# Mutating a nanobody against a halobacterial Fic protein

The starting design is a nanobody (VHH) that rests all three of its binding loops, CDR1, CDR2 and CDR3, against helices and neighbouring loops of a Fic family protein from Halobacteria.

Target sequence: MIENIREYIEESNKIEGVHEEQAVENSLAAWQYLQGKERLTHEVIRQAHLRIMERRQPDIAGEYRDCRVYVGGHVPPEPEQVKQLMTELLGAANRPETPVDALRWHVRFEKIHPFADGNGRVGRMLYWWHCRQIGVTPILFRAMDREGYYGLFRGGDASAD

Starting nanobody: QVKLEESGGGLVQAGRSLRLSCAASEHSENIFLTGWFRQAPGKERESVAVITTGGGPKSYADSVKGRFTISRDNAKKTLYLQMNSLKPEDTAVYYCAAFYFDVDASDSWGQGTQVTVSS

Co-folded model of the target and the binder:
């Protein structure tokens, strides 16, 4: 189990260049909300995002994006595809059963990139949530190791072209 | 898929150390995670230690934290497991594995190397 969720949140925020205490409090609220959930749904994921983002970016908080986005080294799906791709990811066949599954799910989430911003913080939190369901301690992605972590999302790009 | 070959297993007295190696046949940019797994007689295979492709983030089973260290040498295409303070409970076949970004790609597993820890 996660012994120090605050440390995980602080490192996750630092990866995104977010350092203020209010952002940590917002992420703690999202984590607490998730603790009562037995499965992830569109609404659960949107509500986690809402709690993380609403104070700083109320115009996007809790809503899947309606715009194209460009993320270092790849082009995420068109906005019209986001809900269907998330529906597939949330399907019972894709529920993680091992630590490797949880991490692969996280990579797929980030490649879909369903929100206009805040995908990293929400996605890492969902990864921690899956690890809790499985009963394993998640990898702590530290800001000092950010380049190695981002490599997870650049992988497969050579095989894509 | 890459071929994985483990070495370094054997019979060792409790309290001693072993170092396992896993040589990969080639480098693959499609691998996101590599690791060591083990299976004791009559038990299911369990994760021992994993490391992401970049070599920074790592994770260990609680039963081996502080005793085992996973590392990799990308130039030699080799994954290592340093096992210190070995206990009889560590007796198992140890497998090297590689996991791919593509969910449809089959995981790569080595043939396994036996580690036996005697009292």
């Amino acid at each position: 189990m996660i012994e120090n969720i605050r440390e995980y949140i602080e490192e996750s925020n630092k990866i995104e260049g977010v350092h203020e205490e209010q952002a940590v409090e917002n992420s703690l609220a999202a984590w607490q909300y998730l603790q009562g959930k037995e499965r992830l749904t569109h609404e659960v994921i949107r509500q986690a995002h809402l709690r993380i983002m609403e104070r700083r970016q109320p115009d996007i908080a809790g809503e899947y994006r309606d715009c194209r986005v460009y993320v270092g080294g790849h082009v995420p799906p068109e906005p019209e595809q986001v809900k269907q791709l998330m529906t597939e990811l949330l399907g019972a066949a894709n529920r993680p059963e091992t630590p490797v599954d949880a991490l692969r799910w996280h990579v797929r989430f980030e490649k879909i990139h369903p929100f206009a911003d805040g995908n990293g913080r929400v996605g890492r939190m969902l990864y921690w949530w899956h690890c809790r369901q499985i009963g394993v301690t998640p990898i702590l992605f530290r800001a000092m190791d950010r380049e190695g972590y981002y490599g997870l999302f650049r992988g497969g790009d050579a095989s894509a072209d | 898929q890459v071929k994985l070959e483990e070495s370094g297993g054997g019979l060792v007295q409790a309290g001693r150390s072993l170092r396992l190696s896993c040589a990969a046949s080639e480098h693959s940019e499609n691998i996101f995670l590599t690791g060591w797994f083990r299976q004791a007689p009559g038990k299911e295979r369990e994760s021992v230690a994993v490391i992401t492709t970049g070599g920074g983030p790592k994770s260990y089973a609680d039963s081996v934290k502080g005793r085992f260290t996973i590392s990799r040498d990308n130039a030699k295409k080799t994954l290592y497991l340093q096992m210190n303070s070995l206990k009889p409970e560590d007796t198992a076949v140890y497998y090297c594995a590689a996991f791919y970004f593509d969910v449809d790609a089959s995981d790569s597993w080595g043939q396994g190397t036996q580690v036996t820890v005697s009292s």

Residues are numbered sequentially along each chain, not by an antibody scheme. The binder's Phe32, Leu33 and Phe99 gather around the target's Val100, while its Tyr100 and Asp107 make polar contacts with target Arg104. CDR2 lies against target Ile139 and Phe141.

None of these binders has been made or tested; structures and binding effects alike are predictions. Each design mutates the template, meaning the best binder so far.

## Phe32 to Tyr and Phe101 to Trp

Problem: In what direction, if any, do Phe32 to Tyr and Phe101 to Trp move predicted binding?

Solution: Downward, so the template stays. Phe32 in CDR1 lies against target Val100, Leu103, Arg104 and Leu152, and Phe101 in CDR3 meets target Leu152 and Gly155. The mutant cannot be placed reliably. Either larger, more polar ring may fit this mostly greasy surface poorly.

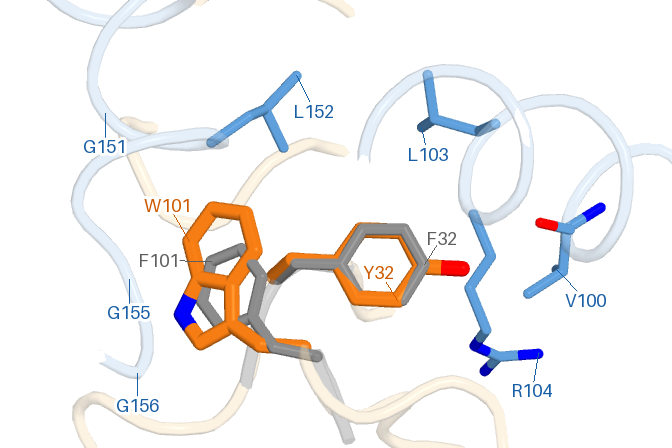
Phe32 to Tyr and Phe101 to Trp, overlaid on the template's pose, with old side chains gray, new ones orange and target residues, including Val100, Arg104 and Leu152, blue. In every panel, a dashed line is a polar contact in that particular model; some don't hold up in repeat predictions, and the text doesn't count them.

## Tyr100 to Thr and Asp107 to Asn

Problem: Is the design with Tyr100 to Thr and Asp107 to Asn predicted to bind more strongly?

Solution: No, it appears to bind more weakly and is dropped. In the template, both CDR3 residues hold target Arg104, Tyr100 through a backbone hydrogen bond and Asp107 through a salt bridge. The new contacts are uncertain, but neutral Asn cannot supply that charge pairing.

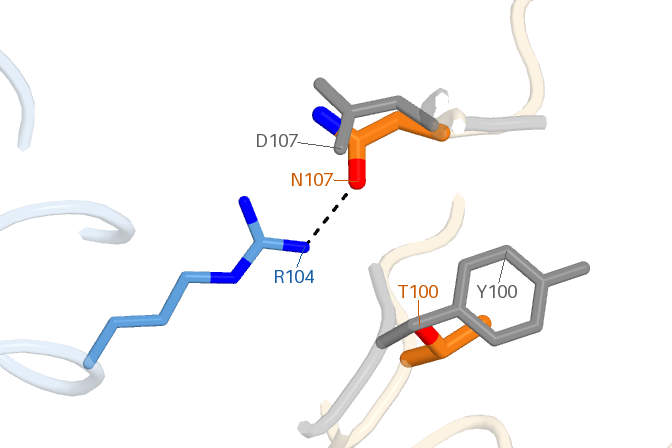
Tyr100 to Thr and Asp107 to Asn beside target Arg104.

## Glu29 to Met and Asp107 to Gln

Problem: With Glu29 to Met and Asp107 to Gln, is predicted binding better, worse or the same?

Solution: Worse, and neither is kept. Glu29 in CDR1 only grazes target Gly155 and Gly156, so losing Asp107's charge beside target Arg104 is the more obvious suspect. No dependable pose emerges to check this.

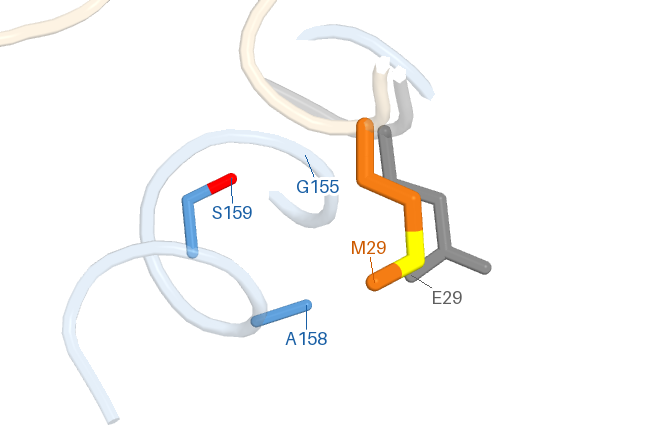
Glu29 to Met near target Gly155, Ala158 and Ser159.

## Phe32 to Tyr and Pro57 to Tyr

Problem: Is Phe32 to Tyr with Pro57 to Tyr an upgrade?

Solution: No, a predicted downgrade, leaving the template unchanged. Pro57 in CDR2 rests on target Phe141, and Phe32 on the patch around target Leu103. The mutant's placement is unclear; a bulky ring at 57 or a buried hydroxyl at 32 could be responsible.

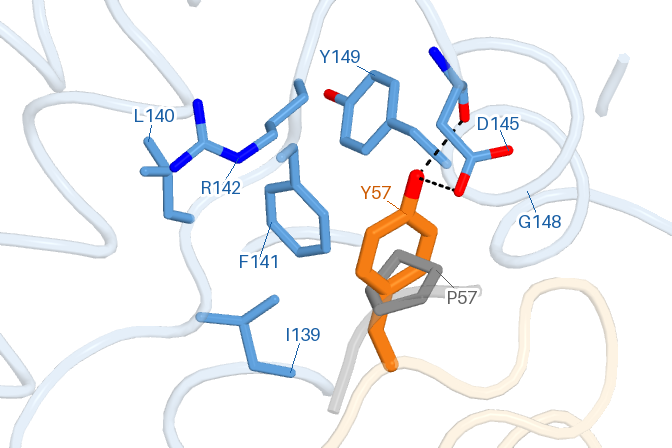
Pro57 to Tyr among target Ile139, Phe141, Asp145 and Tyr149.

## Asn30 to His and Phe99 to Asn

Problem: Which way, if any, do Asn30 to His and Phe99 to Asn shift computed binding?

Solution: Sharply downward, and both are discarded. Asn30 in CDR1 hardly reaches target Gly156, whereas Phe99 in CDR3 covers target Val100. A small polar amide probably covers that valine poorly, though the modelled complex is too uncertain to show it.

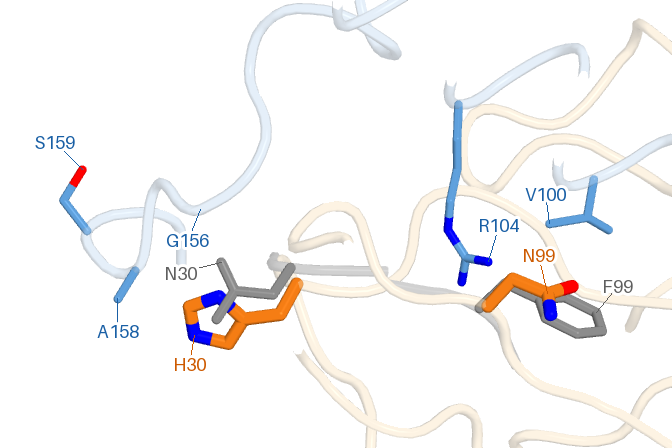
Asn30 to His and Phe99 to Asn with target Val100, Arg104, Gly156 and Ala158.

## Asn30 to Leu

Problem: Is the Asn30 to Leu design expected to bind more strongly?

Solution: Yes, it appears to, and it becomes the template. Where Asn30 only brushes target Gly156, Leu30 settles against target Ala158. The gain plausibly comes from giving that alanine's methyl group a nonpolar partner.

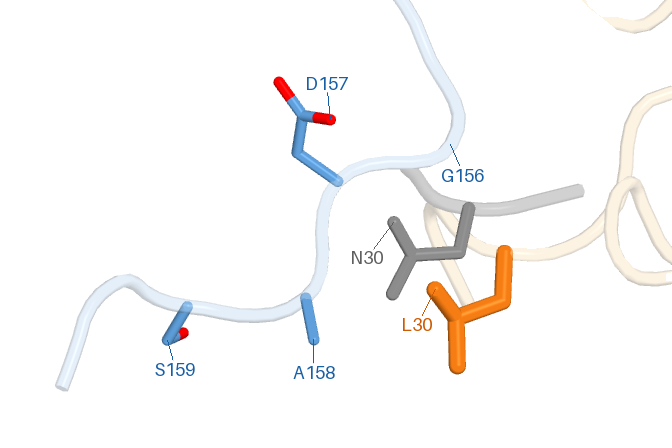
Asn30 to Leu beside the target stretch from Gly156 to Ser159.

## Asp107 to Arg

Problem: Is Asp107 to Arg better, worse or the same for modelled binding?

Solution: Much worse, so Asp stays. In this template Asp107 makes only marginal contact with target Arg104, but Arg would bring a second positive charge close to it. Repulsion is a reasonable inference, although the mutant has no trustworthy pose.

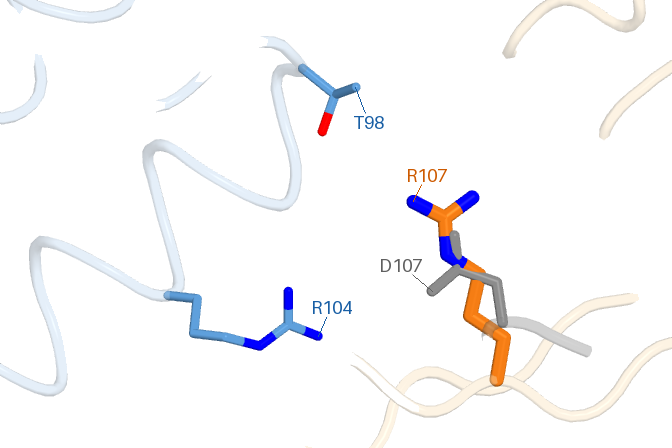
Asp107 to Arg near target Thr98 and Arg104.

## Phe99 to Ile and Phe101 to Ser

Problem: Do Phe99 to Ile and Phe101 to Ser make an upgrade?

Solution: No, a large predicted downgrade, and the template stands. Phe99 covers target Val100, while Phe101 now touches target Val107, Leu152, Gly155 and Gly156 and makes a backbone hydrogen bond to Arg104. The new arrangement is unresolved, but both mutations remove hydrophobic surface, Ser especially.

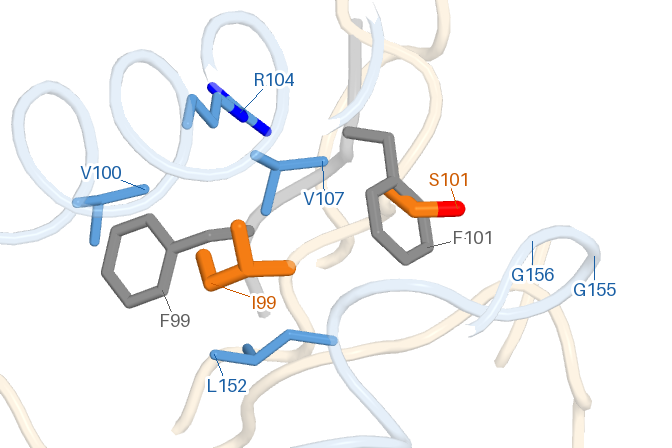
Phe99 to Ile and Phe101 to Ser with target Val100, Arg104, Val107 and Leu152.

## Phe32 to Arg and Leu33 to Arg

Problem: Where do Phe32 to Arg and Leu33 to Arg take predicted binding?

Solution: Far downward, and neither carries forward. Both original CDR1 residues press on target Val100 and Leu103. The mutant finds no convincing position, perhaps because it would have to bury two positive charges on a hydrophobic patch beside target Arg104.

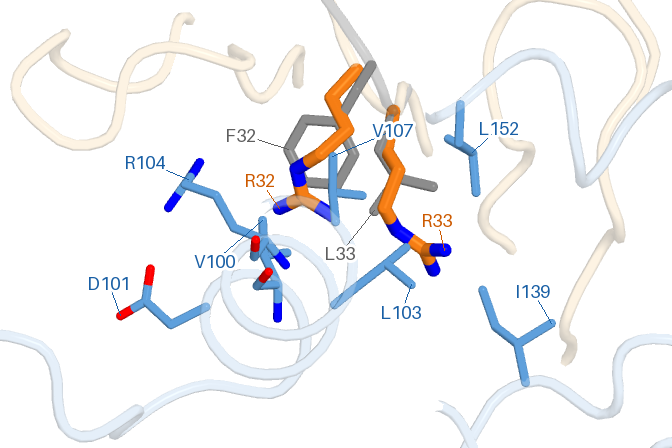
Phe32 to Arg and Leu33 to Arg, overlaid on the template's pose, near target Val100, Leu103 and Arg104.

## Gly54 to Phe

Problem: Is Gly54 to Phe predicted to strengthen binding?

Solution: No, it appears comparable, so the template is unchanged. Gly54 in CDR2 skims target Gly148, while the new ring lies across target Gly148, Gly151 and Leu152. Here, extra contact brings no clear benefit.

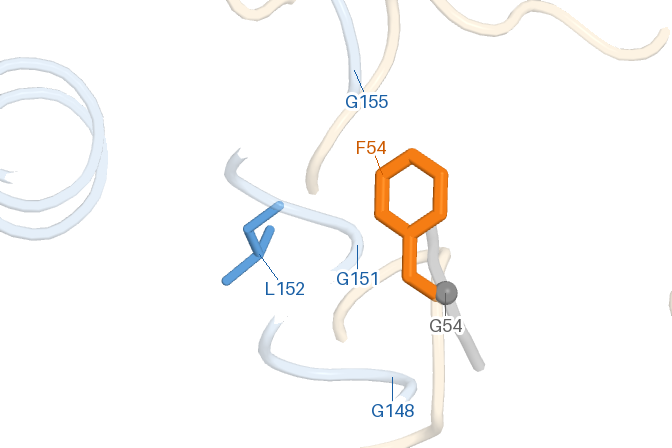
Gly54 to Phe with target Gly148, Gly151, Leu152 and Gly155.

## Leu30 to Ser and Thr52 to His

Problem: Do Leu30 to Ser and Thr52 to His leave computed binding better, worse or the same?

Solution: Worse, and both are set aside. Leu30 contacts target Ala158, and Thr52 in CDR2 contacts target Leu152. Ser may give up the first contact and His may crowd the second, but the mutant's geometry is uncertain.

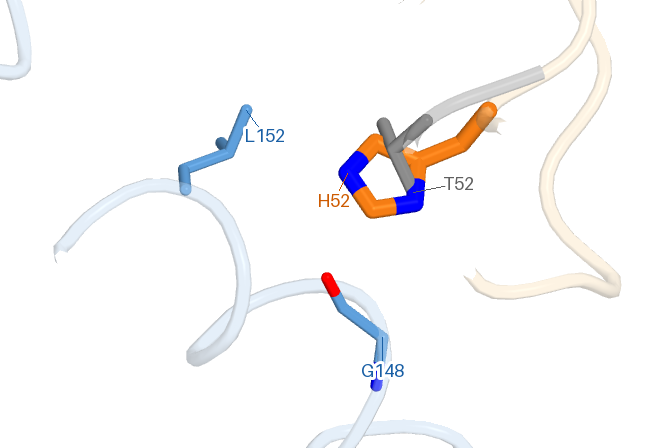
Thr52 to His beside target Gly148 and Leu152.

## Phe32 to Tyr and Ser59 to Val

Problem: Is pairing Phe32 to Tyr with Ser59 to Val an upgrade?

Solution: No, a steep predicted downgrade, which is not kept. Ser59 in CDR2 sits against target Ile139 and Phe32 against the patch around target Leu103; their replacements cannot be located reliably. All three designs with Tyr32 fare worse, casting suspicion on its hydroxyl, though none isolates it.

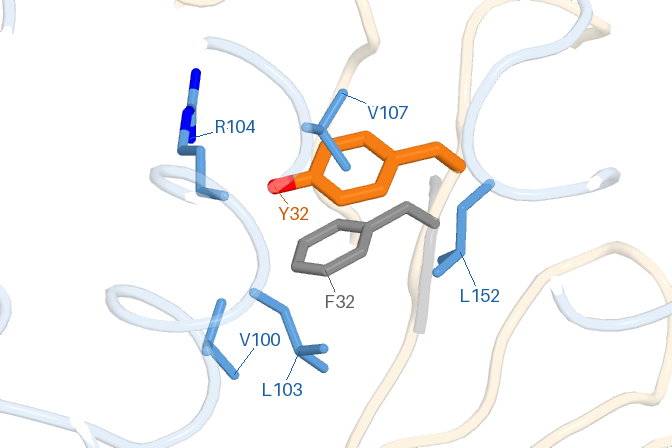
Phe32 to Tyr among target Val100, Leu103, Arg104, Val107 and Leu152.

## Leu33 to Phe and Thr52 to Ser

Problem: In what direction, if any, do Leu33 to Phe and Thr52 to Ser move modelled binding?

Solution: Steeply downward, so the template holds. Leu33 fits against target Val100 and Leu103, and Thr52 against target Leu152. Without a credible new pose, crowding by Phe and loss of Thr's methyl group both remain possible causes.

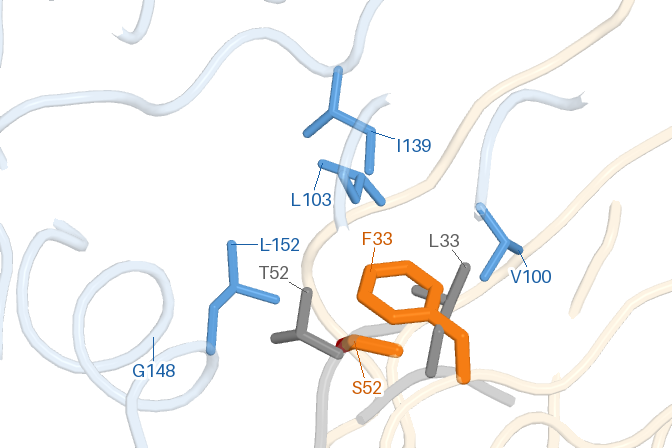
Leu33 to Phe and Thr52 to Ser with target Val100, Leu103, Ile139 and Leu152.

## Pro57 to Ile and Ser106 to Glu

Problem: Is the design with Pro57 to Ile and Ser106 to Glu predicted to bind more strongly?

Solution: Yes, it appears far stronger and becomes the template. Ile57 touches target Phe141, Gly148 and Tyr149, just as Pro57 does in the outgoing template. Position 106 in CDR3 has no lasting target contact as either residue. Elsewhere, binder Phe101 gains target Lys111, and binder Phe32 loses target Leu152.

These contacts do not explain so large a gain. Ile may fit more snugly, or Glu may favor the positively charged target helix from a distance, but neither can take sole credit.

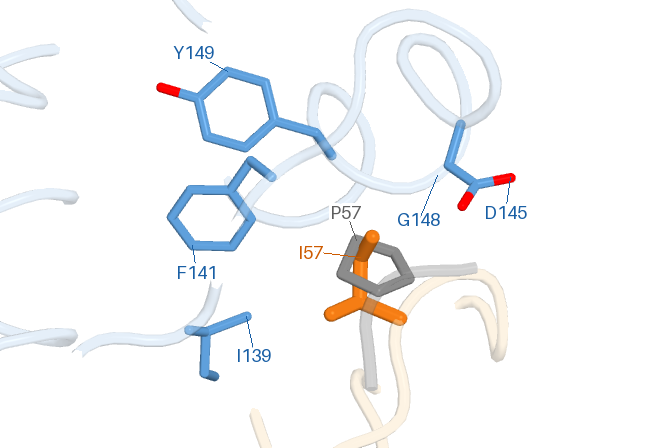
Pro57 to Ile with target Phe141, Gly148 and Tyr149.

## Gly54 to Phe and Phe101 to Leu

Problem: With Gly54 to Phe and Phe101 to Leu, is expected binding better, worse or the same?

Solution: Better, and both join the template. Gly54 has no stable contact here, whereas Phe54 lies on target Gly151 and Gly155, whose exposed backbone can accommodate a flat ring. Leu101 keeps target Val107, Lys111 and Gly156, gives up Gly155, and adds Arg104 and Arg108, whose long side chains offer nonpolar stems.

Binder Leu30 also regains target Ala158, and binder Val103 shifts from target Arg104 to Arg108. Phe54 alone is about neutral on an earlier template, so the benefit may come from Leu101 or from the combination.

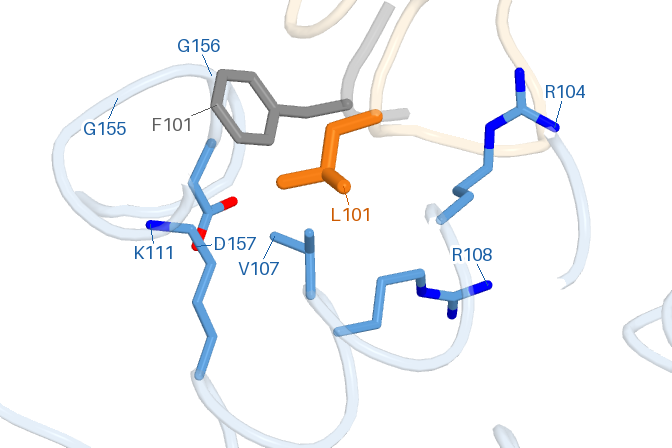
Phe101 to Leu among target Arg104, Val107, Arg108, Lys111 and Gly156.

## Phe54 to Leu and Asp107 to Asn

Problem: Are Phe54 to Leu and Asp107 to Asn an upgrade?

Solution: No, a major predicted downgrade, and both are dropped. Leu54 keeps target Gly151 but trades Gly155 for Arg154. Asn107 merely grazes target Arg104, where the template's Asp107 forms a salt bridge. The binder also loses Glu29's backbone hydrogen bond and Leu101's contact with target Gly156, along with Leu30's contact with target Ala158. The missing charge probably contributes, though either mutation could loosen the hold on that target loop.

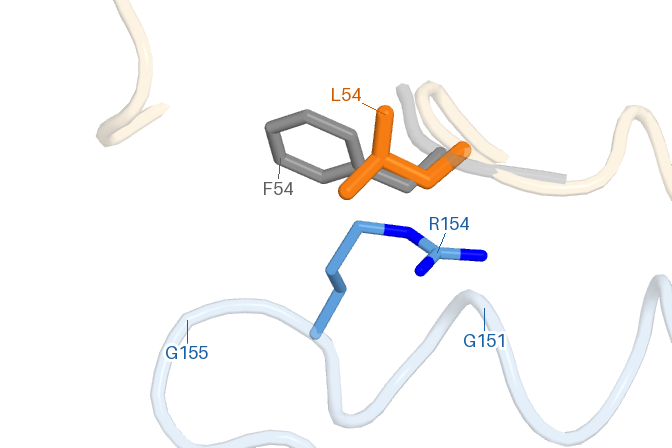
Phe54 to Leu beside target Gly151, Arg154 and Gly155.

## Leu30 to Arg and Val103 to Pro

Problem: Which way, if any, do Leu30 to Arg and Val103 to Pro move predicted binding?

Solution: It roughly stays put, and so does the template. Arg30 gives up Leu's contact with target Ala158 and just brushes Gly156. In CDR3, Pro103 meets target Arg108 as Val does. Either the alanine contact is dispensable here or the mutations offset each other.

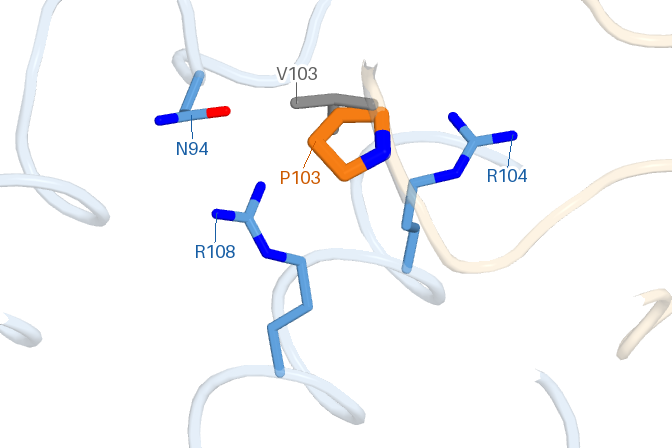
Val103 to Pro near target Asn94, Arg104 and Arg108.

## Thr34 to Leu

Problem: Is the Thr34 to Leu design predicted to bind more strongly?

Solution: No, it appears weaker, so Thr stays. Neither side chain at this CDR1 position makes lasting contact with the target, yet binder Leu30 loses target Ala158. The effect may be indirect, with the larger side chain reshaping the loop.

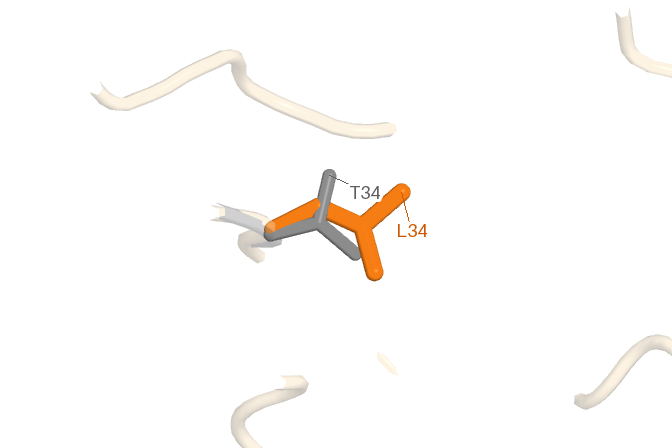
Thr34 to Leu, with no target residue close enough to draw.

## The final design

The best design overall carries Asn30 to Leu, Gly54 to Phe, Pro57 to Ile, Phe101 to Leu and Ser106 to Glu. It is predicted to bind far better than the start, and its interface is modelled with confidence.

Final nanobody: QVKLEESGGGLVQAGRSLRLSCAASEHSELIFLTGWFRQAPGKERESVAVITTFGGIKSYADSVKGRFTISRDNAKKTLYLQMNSLKPEDTAVYYCAAFYLDVDAEDSWGQGTQVTVSS

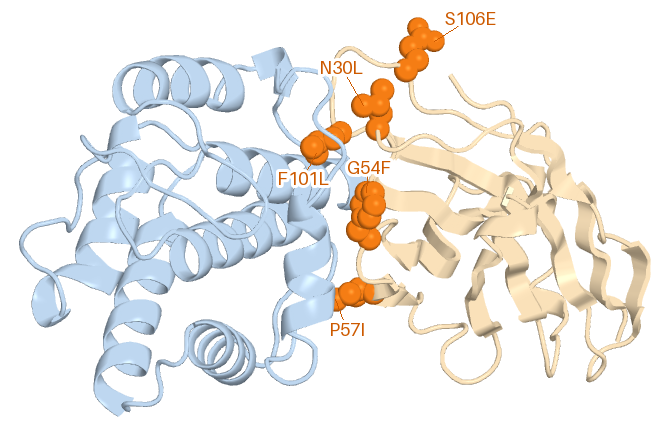
The whole final complex, with the target pale blue, the binder pale orange and the side chains that differ from the start as orange spheres.

## What this target wants from a binder

The predictions favor hydrophobic cover for target Val100 and Leu103, supplied by binder Phe32, Leu33 and Phe99. Beside that patch, they favor holding target Arg104 with a negative charge at binder position 107 and a backbone hydrogen bond from Tyr100.

Around this core, the preferred side chains are mostly nonpolar. Binder Ile57 meets target Phe141 and Tyr149, binder Leu101 lies along the target helix from Arg104 to Lys111, and binder Phe54 covers target glycines, although none of the three is shown to help alone. The binder's small Thr52 and Ser59 fit against target Leu152 and Ile139. At the edge, binder Glu29 and Leu30 hold the target loop at Gly156 and Ala158, with some apparent latitude at position 30.

The predictions disfavor reversing the charge at binder position 107 and placing Leu at 34. With less certainty, because the mutations come in pairs, they also disfavor a neutral amide at 107, Tyr or Arg at 32, Phe or Arg at 33, smaller side chains at 99, Ser or Trp at 101, and His or Ser at 52.